Mutations in a nanobody against a cyclophilin-like domain

The starting design was a 116-residue nanobody (VHH), modelled with its CDR2 and CDR3 loops making most of the contact with a cyclophilin-like domain-containing protein from Pseudomonadota. All structures here were predicted, and the binding outcomes were computed from their interfaces, not measured. Residues are numbered sequentially along each chain, not by an antibody scheme.

Target sequence, possibly one domain of the protein: MGQAIVIRFEGRAIAAALDDTPDARAFAALLPLTLTLEDYAATEKIADLPSKLPARDAATGHTPSVGDIAYYAPWGNLAIFHKPFRHSPGLVKLGRLTEEGDVARLAKPGSVRVEIAKAP

Starting nanobody: QVQLVESGGGLVQPRGSLRLSCAASGFTIRDYGMSWYRQAPGKEREMVSTIRDKGGKTNYSDSVKGRFTISRDNAKNTVYLHMNSLKPEDTAVYYCNARNADEEPWGQGTQVTVSS

Computed backbone of the complex, before any changes:
């Protein structure tokens, strides 16, 4: 089983689950993090991570689904998708949001400061 | 009709230099990260360099780091790859790409050949 995490912003808590993969574990090892998520391409929120992940499988790429949490190796950023995106070389899935309605809370245009931590 | 057209390739001696250009039409590059890829015969296409839409942050593959420089000119809707200290292993067809949500076209690319 992968690590359960919580994304906190604006007095709310959003549940997510990381995959049981080396890159997802490397991401979990960076937690807790405070990040400012910014819009990219009207499809995702992104923020740079303080350290690069191993991203050995980045060449294979990933086709994001709504709610996916991923890492884009070429820029070193976390990405949370609120719309579908085409197959992207360099993109590695780390996990996903687990509650159906929570994607919309993050999808609002504009930057948002979040805290990401392992779930208790 | 989104289009990316690569140019500037050619035959060059080892340790030589080239500048590749990628002209975009049908969209503005200002809103997107842009990348250069290359594909040598019998190999998979690989990412060479990227440049972000904001802040100008760049990234390079280890094989080209220190020798290649990506840049963008949003007013001309054009991305460049300045290649210095070229080696025979840099021989490939070079393609540019925009990181957008929709399927992007791949043009014919521009051939770079470094003599051995």
């Amino acid at each position: 089983m992968g690590q359960a995490i919580v994304i906190r912003f604006e007095g709310r808590a959003i549940a997510a689950a990381l995959d049981d993969t080396p890159d997802a574990r490397a991401f979990a090892a960076l937690l807790p993090l405070t990040l400012t998520l910014e819009d990219y391409a009207a499809t995702e929120k992104i923020a740079d991570l303080p350290s690069k992940l191993p991203a050995r499988d980045a060449a294979t790429g990933h086709t994001p689904s709504v709610g996916d949490i991923a890492y884009y190796a070429p820029w070193g950023n976390l990405a949370i998708f609120h719309k579908p995106f085409r197959h992207s070389p360099g993109l590695v899935k780390l996990g996903r949001l687990t509650e159906e309605g929570d994607v919309a809370r993050l999808a609002k245009p504009g930057s948002v400061r979040v805290e990401i931590a392992k779930a208790p | 009709q989104v289009q990316l057209v690569e140019s500037g390739g050619g035959l060059v001696q080892p340790r030589g230099s080239l500048r590749l250009s990628c002209a975009a039409s049908g969209f503005t590059i200002r809103d997107y990260g842009m990348s250069w890829y290359r594909q040598a015969p019998g190999k998979e296409r690989e990412m060479v360099s990227t440049i972000r839409d904001k802040g100008g942050k760049t990234n390079y593959s280890d094989s080209v780091k220190g020798r290649f420089t990506i840049s963008r000119d949003n007013a001309k809707n054009t991305v460049y790859l300045h290649m210095n200290s070229l080696k025979p292993e840099d021989t490939a067809v070079y393609y540019c790409n925009a990181r957008n949500a929709d399927e992007e076209p791949w043009g014919q690319g521009t051939q770079v050949t470094v003599s051995s």

In CDR3, R99 lay against the target's aromatic residues Y40, Y72, W75 and F85, formed a salt bridge with E44, and hydrogen-bonded to S88 and Y40. The neighbouring CDR3 backbone hydrogen-bonded to target R86. In CDR2, R52 and K57 paired with target D48 and contacted W75, while G33 of CDR1 and D53 of CDR2 met target Y40. Binder M47 and N59 rested on target P74. Each step was made on, and compared with, the best design so far, called the reference.

1. D53P, in CDR2, was predicted to weaken binding. Proline rested on target Y40 as the aspartate had, and binder T50 and R52 gained contacts with target W75. However, binder K65 came close to target K52, and repulsion between the lysines may have offset those gains. The starting design remained the reference.

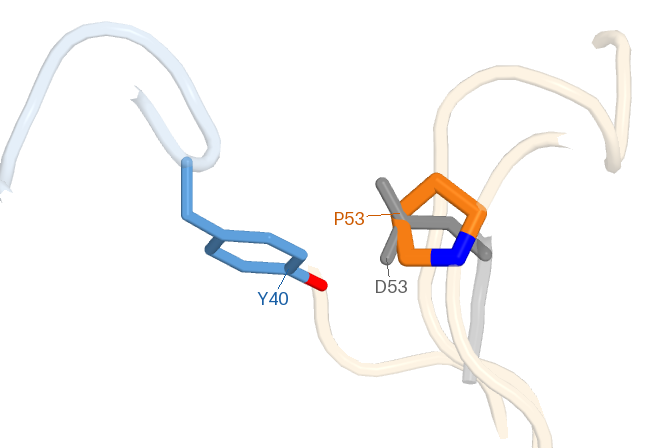
D53P beside target Y40, with the old side chain in gray, the new one in orange and the target's residues in blue. In every panel, a dashed line is a polar contact in that particular model; the text counts only contacts that most of the models share.

2. G33R, in CDR1, was predicted to diminish binding sharply. The glycine backbone had hydrogen-bonded to target Y40, whereas the mutant could not be placed reliably on the target. A backbone lying this close to the target probably left little room for a long side chain.

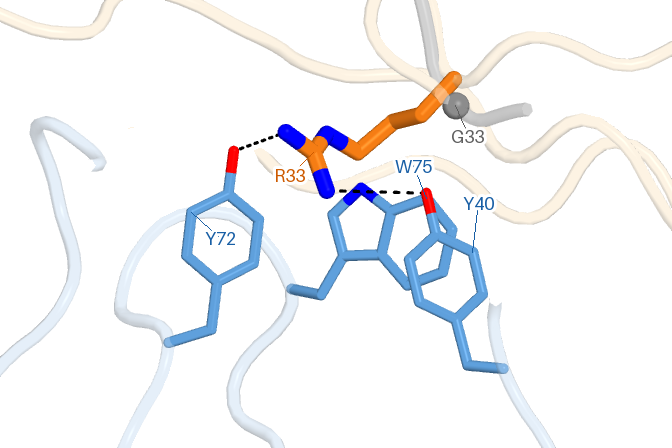
G33R with target Y40, Y72 and W75.

3. R99N was predicted to be highly damaging, and no dependable model of the complex emerged. Asparagine is much shorter than arginine and uncharged, so it probably could neither cover target Y40, Y72, W75 and F85 nor replace the salt bridge to E44.

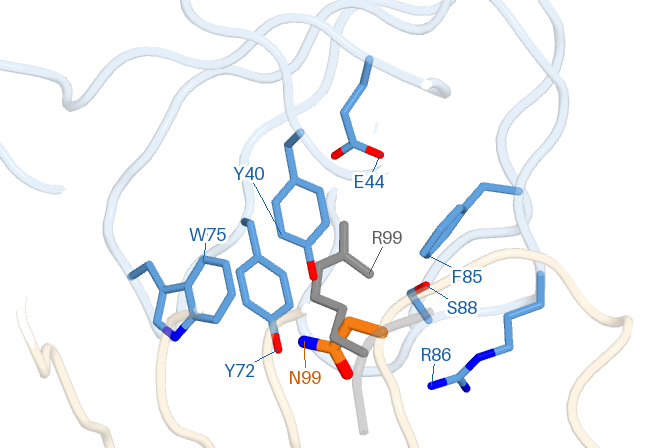
R99N among target Y40, E44, Y72, W75 and F85.

4. The triple mutant G33A, R99E and A101D was predicted to bind far worse. Its position on the target was uncertain. The mutations added a methyl group beside target Y40, put an acid where arginine had paired with target E44, and placed another where alanine had touched target F85. Crowding, repulsion and buried charge were all plausible costs, but their shares could not be separated.

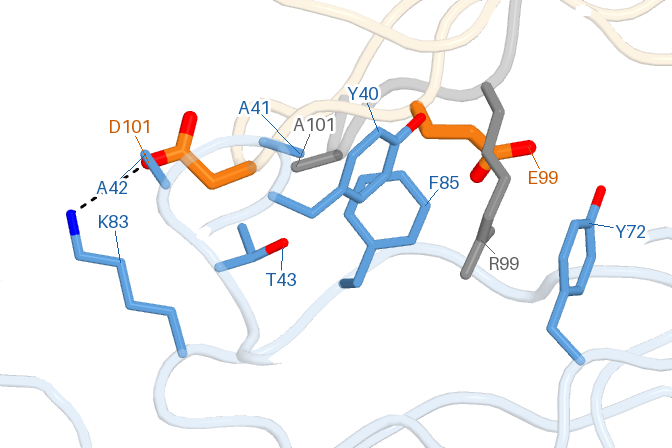
R99E and A101D with target Y40, A41, T43, Y72 and F85.

5. N100L, in CDR3, was predicted to strengthen binding and was carried forward. Leucine kept the backbone hydrogen bond to target R86, and the differences lay elsewhere. Binder K54 gained a hydrogen bond to the backbone of target D39, and binder R99 gained one to target Y72 while nearing the like-charged R86. Binder N59 lost its contact with target P74, and binder A98 its bond to R86. The loop may have settled differently, but no new leucine contact explained the gain.

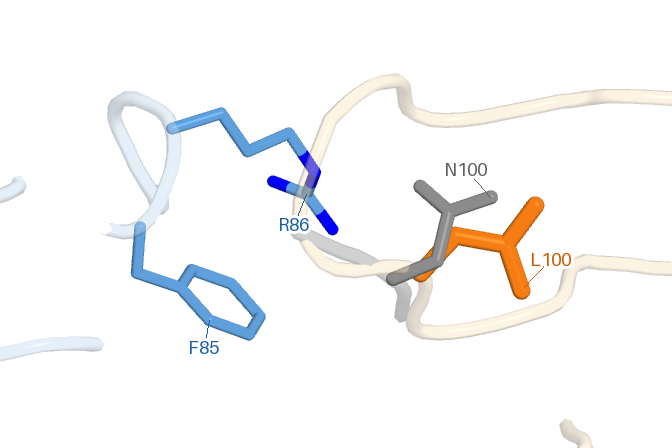
N100L beside target F85 and R86.

6. A101P was predicted to boost binding and joined N100L in the reference. Proline preserved alanine's contact with target F85 and its backbone-to-backbone hydrogen bond with R86, and also reached target A41 and T43. Binder E104 came against target P89, while binder R99 lost its hydrogen bond to Y72. The proline ring probably filled this spot more completely and may also have stiffened CDR3.

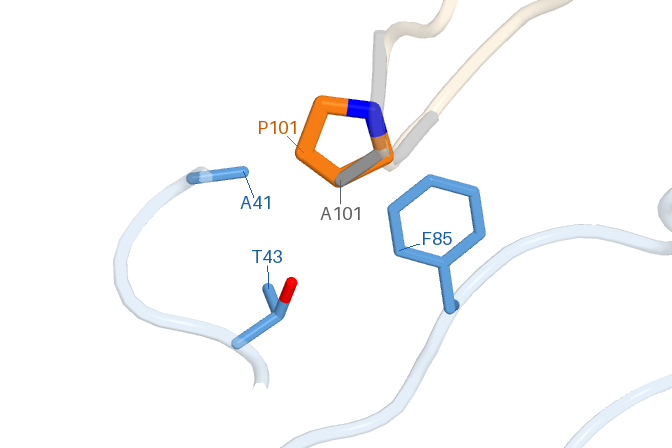
A101P with target A41, T43 and F85.

7. Together, Y32S, R52M and R99Y were predicted to weaken binding greatly. No trustworthy bound arrangement was found. In the reference, binder Y32 had leaned on target A41, binder R52 had held target D48 and W75, and binder R99 had occupied the aromatic patch. Serine offers little surface and methionine cannot form a salt bridge, but the loss could not be assigned to any one mutation.

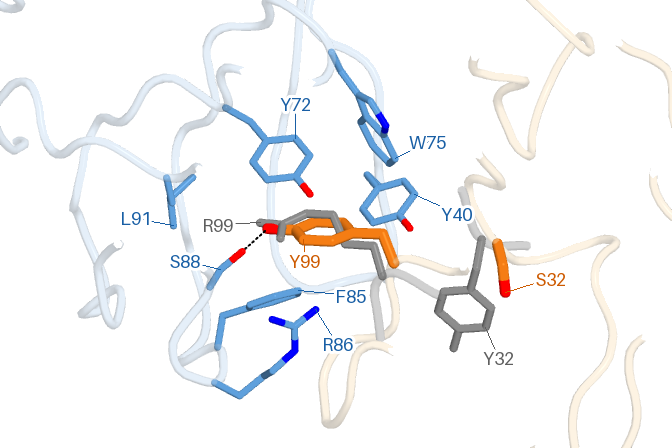
R99Y and Y32S with target Y40, Y72, W75 and F85.

8. R99Y alone was predicted to diminish binding. Tyrosine retained the backbone hydrogen bond to target Y40 and the contacts with Y40, Y72, W75 and F85. It removed the positive charge near target R86 but lost the hydrogen bond to S88, which may have been the cost in this setting. The milder result suggested that Y32S, R52M or both had added to the damage in step 7.

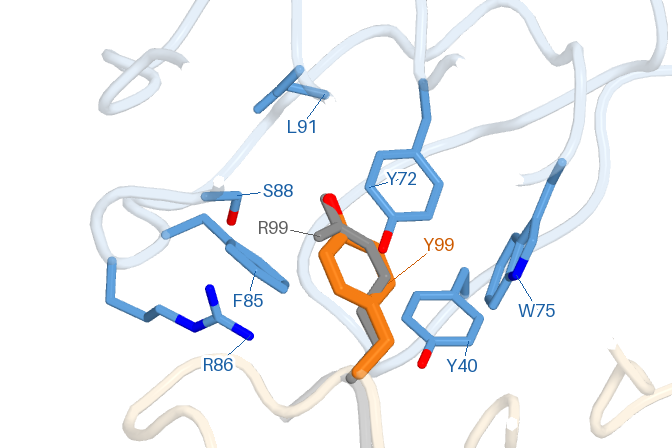
R99Y among target Y40, Y72, W75, F85 and S88.

9. With P101F, the nanobody was predicted to bind much worse. Phenylalanine touched only target T43, giving up A41, F85 and the backbone pairing with R86. Binder Y32, K54 and E104 also lost contacts. The ring was probably too bulky for a spot that accepted alanine and proline, and may have displaced the loop.

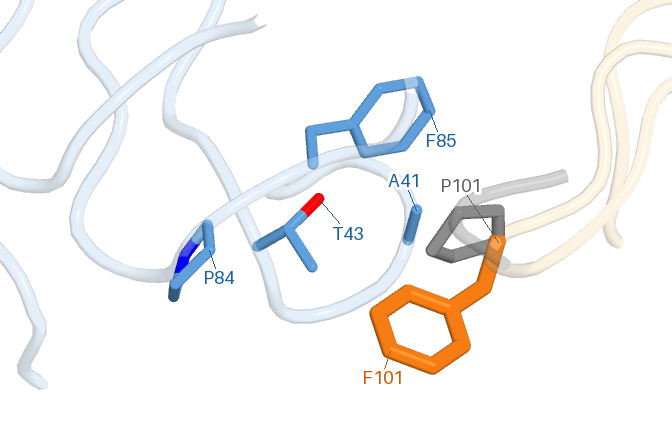
P101F with target A41, T43, P84 and F85.

10. D102E, in CDR3, was predicted to be tolerated, with binding about unchanged, and was not retained. Both acids only grazed target R86, so the extra methylene group apparently had little to engage or disturb.

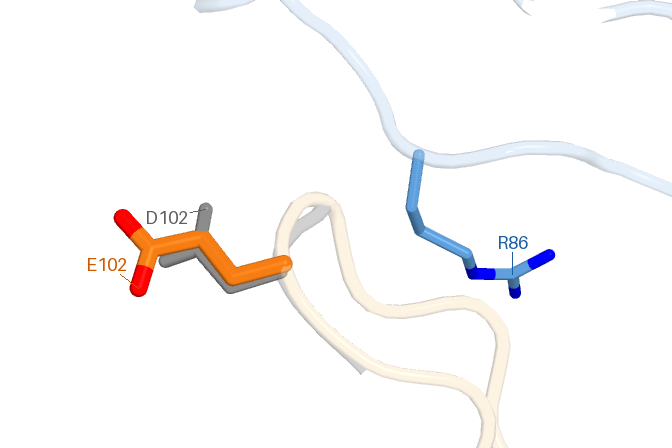
D102E near target R86.

11. The combination of D53P, R99Y and E103G was predicted to be advantageous and became the reference. Binder P53 contacted target W75 as well as Y40. Binder Y99 kept the aromatic contacts, extended its packing to target E44, S88 and L91, and hydrogen-bonded to E44. In CDR3, G103 preserved the backbone hydrogen bond to target R86. Framework Y37 arrived on target P89, and binder M47 and T50 on P74, although binder Y32 and K54 lost contacts and K57 lost its salt bridge to target D48. D53P and R99Y had each been unfavourable alone in earlier references, so glycine may have allowed a fit that accommodated them, though this step did not isolate its role.

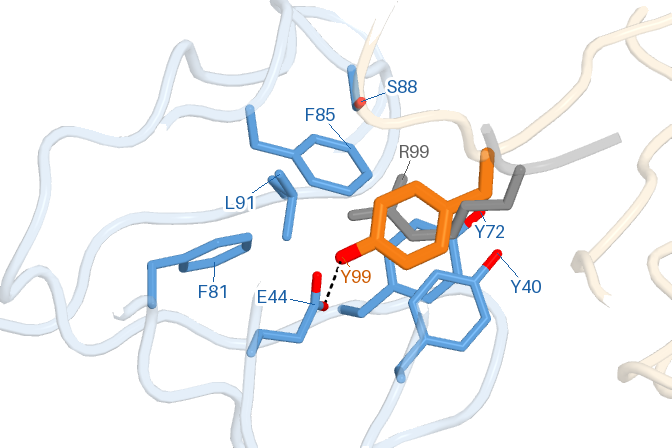
R99Y with target Y40, E44, Y72, F85, S88 and L91.

12. E104W, in CDR3, was predicted to be severely damaging. Glutamate had only brushed target R86, whereas tryptophan lay against both R86 and P89. Binder Y37 lost its place on P89, and binder T50 lost its contact with target P74 and its hydrogen bond to W75, though the K57 salt bridge returned. The indole may have competed with Y37 for the same surface, gaining local contact at the expense of the wider fit.

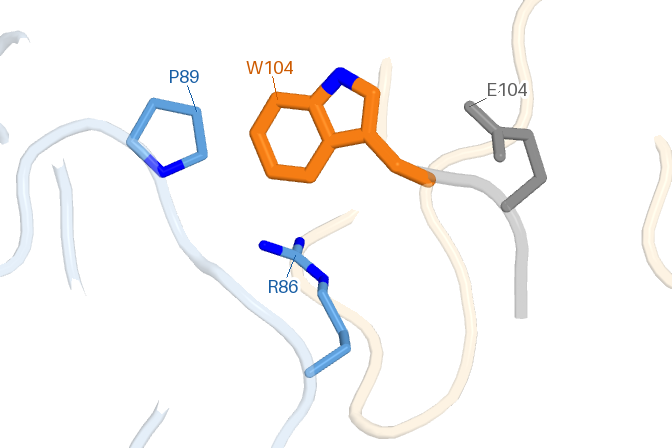
E104W beside target R86 and P89.

13. The reversion G103E was predicted to weaken binding. The backbone hydrogen bond to target R86 survived, binder K57 regained target D48, and binder E104 settled on R86 and P89. However, binder Y37 and M47 left target P89 and P74, and binder T50 lost its hydrogen bond to W75. This isolated a contribution from the glycine, which probably let the framework sit closer to the target.

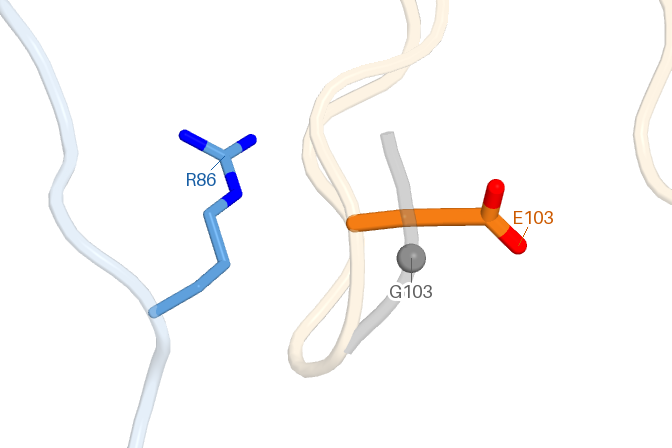
G103E beside target R86.

14. G33L was predicted to diminish binding greatly. As with arginine in step 2, the mutant had no reliable placement. This supported the inference that the binder's backbone approached target Y40 too closely here to accept a large side chain, whether charged or hydrophobic.

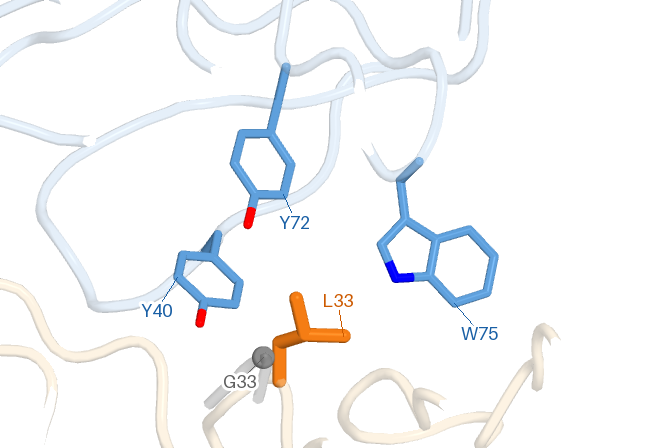
G33L with target Y40, Y72 and W75.

15. L100S was predicted to leave binding about the same, and leucine stayed. Leucine had made only glancing contact with target F85, R86 and S88. With serine, the backbone at binder positions 100 and 102 hydrogen-bonded to R86. That a small polar residue served as well argued against hydrophobic packing as the source of the gain in step 5.

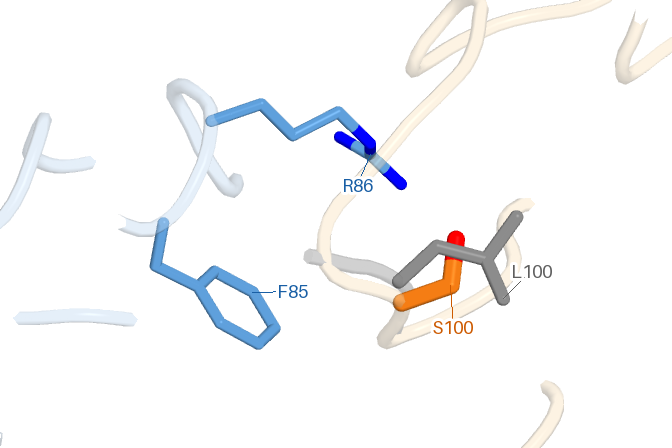
L100S beside target F85 and R86.

16. D31R, in CDR1, was predicted to be tolerated but brought no advantage, so the reference stood. Both residues scarcely reached target Y40. Indifference to a charge reversal suggested that this side chain faced mostly solvent.

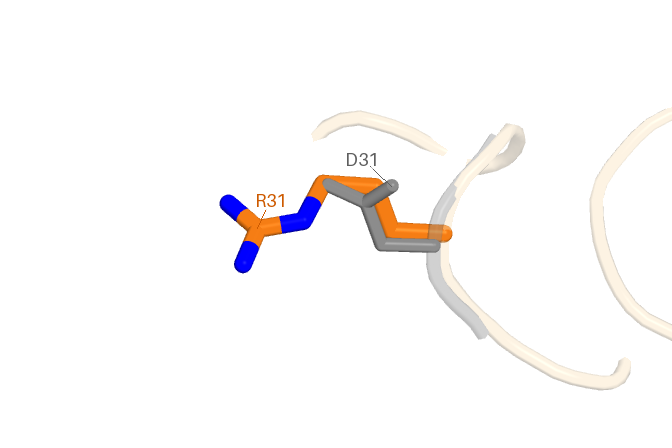
D31R, with no target residue close enough to be drawn.

17. The G103L mutant was predicted to bind far worse. The backbone still hydrogen-bonded to target R86, but binder Y37 came off target P89, and binder M47 and T50 came off P74. The restored K57 salt bridge and closer contact between binder E104 and R86 did not compensate. Since leucine and glutamate disturbed similar contacts, glycine's small size or backbone freedom was probably what mattered.

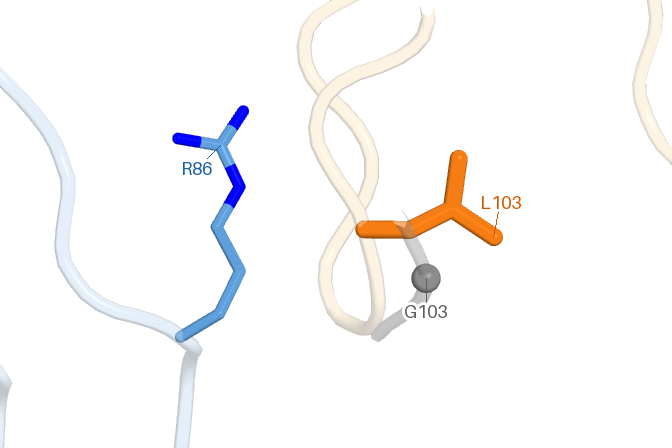
G103L beside target R86.

The best design was the one from step 11, carrying D53P, R99Y, N100L, A101P and E103G. It was predicted to bind far better than the starting nanobody.

Final nanobody: QVQLVESGGGLVQPRGSLRLSCAASGFTIRDYGMSWYRQAPGKEREMVSTIRPKGGKTNYSDSVKGRFTISRDNAKNTVYLHMNSLKPEDTAVYYCNAYLPDGEPWGQGTQVTVSS

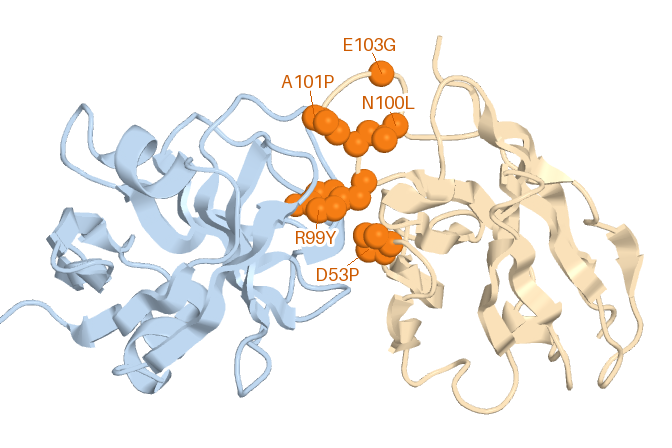
The final complex, with the target in pale blue, the binder in pale orange and the side chains that differ from the start as orange spheres.

Against this target, the predictions favoured a large side chain at binder position 99, able to cover target Y40, Y72, W75 and F85 while making a polar contact. Arginine served in the earlier designs, and tyrosine was favoured only in company with P53 and G103. Proline was preferred at binder position 101, fitting against target A41, T43 and F85 while the CDR3 backbone bonded to R86. Glycine was favoured at binder position 33, beside target Y40, and at 103, where it accompanied the packing of binder Y37, M47 and T50 on target P89 and P74. Binder R52 held target D48 and W75 in both the starting and final designs, though it was never tested alone.

Binder positions 31 and 102 accepted the substitutions tried, and position 100 did about as well with serine as with leucine. The predictions disfavoured bulky residues at 33, 101 and 103, tryptophan at 104 and a short polar residue at 99. They also disfavoured giving up the framework's contact with the target's prolines, even when a salt bridge was regained in exchange.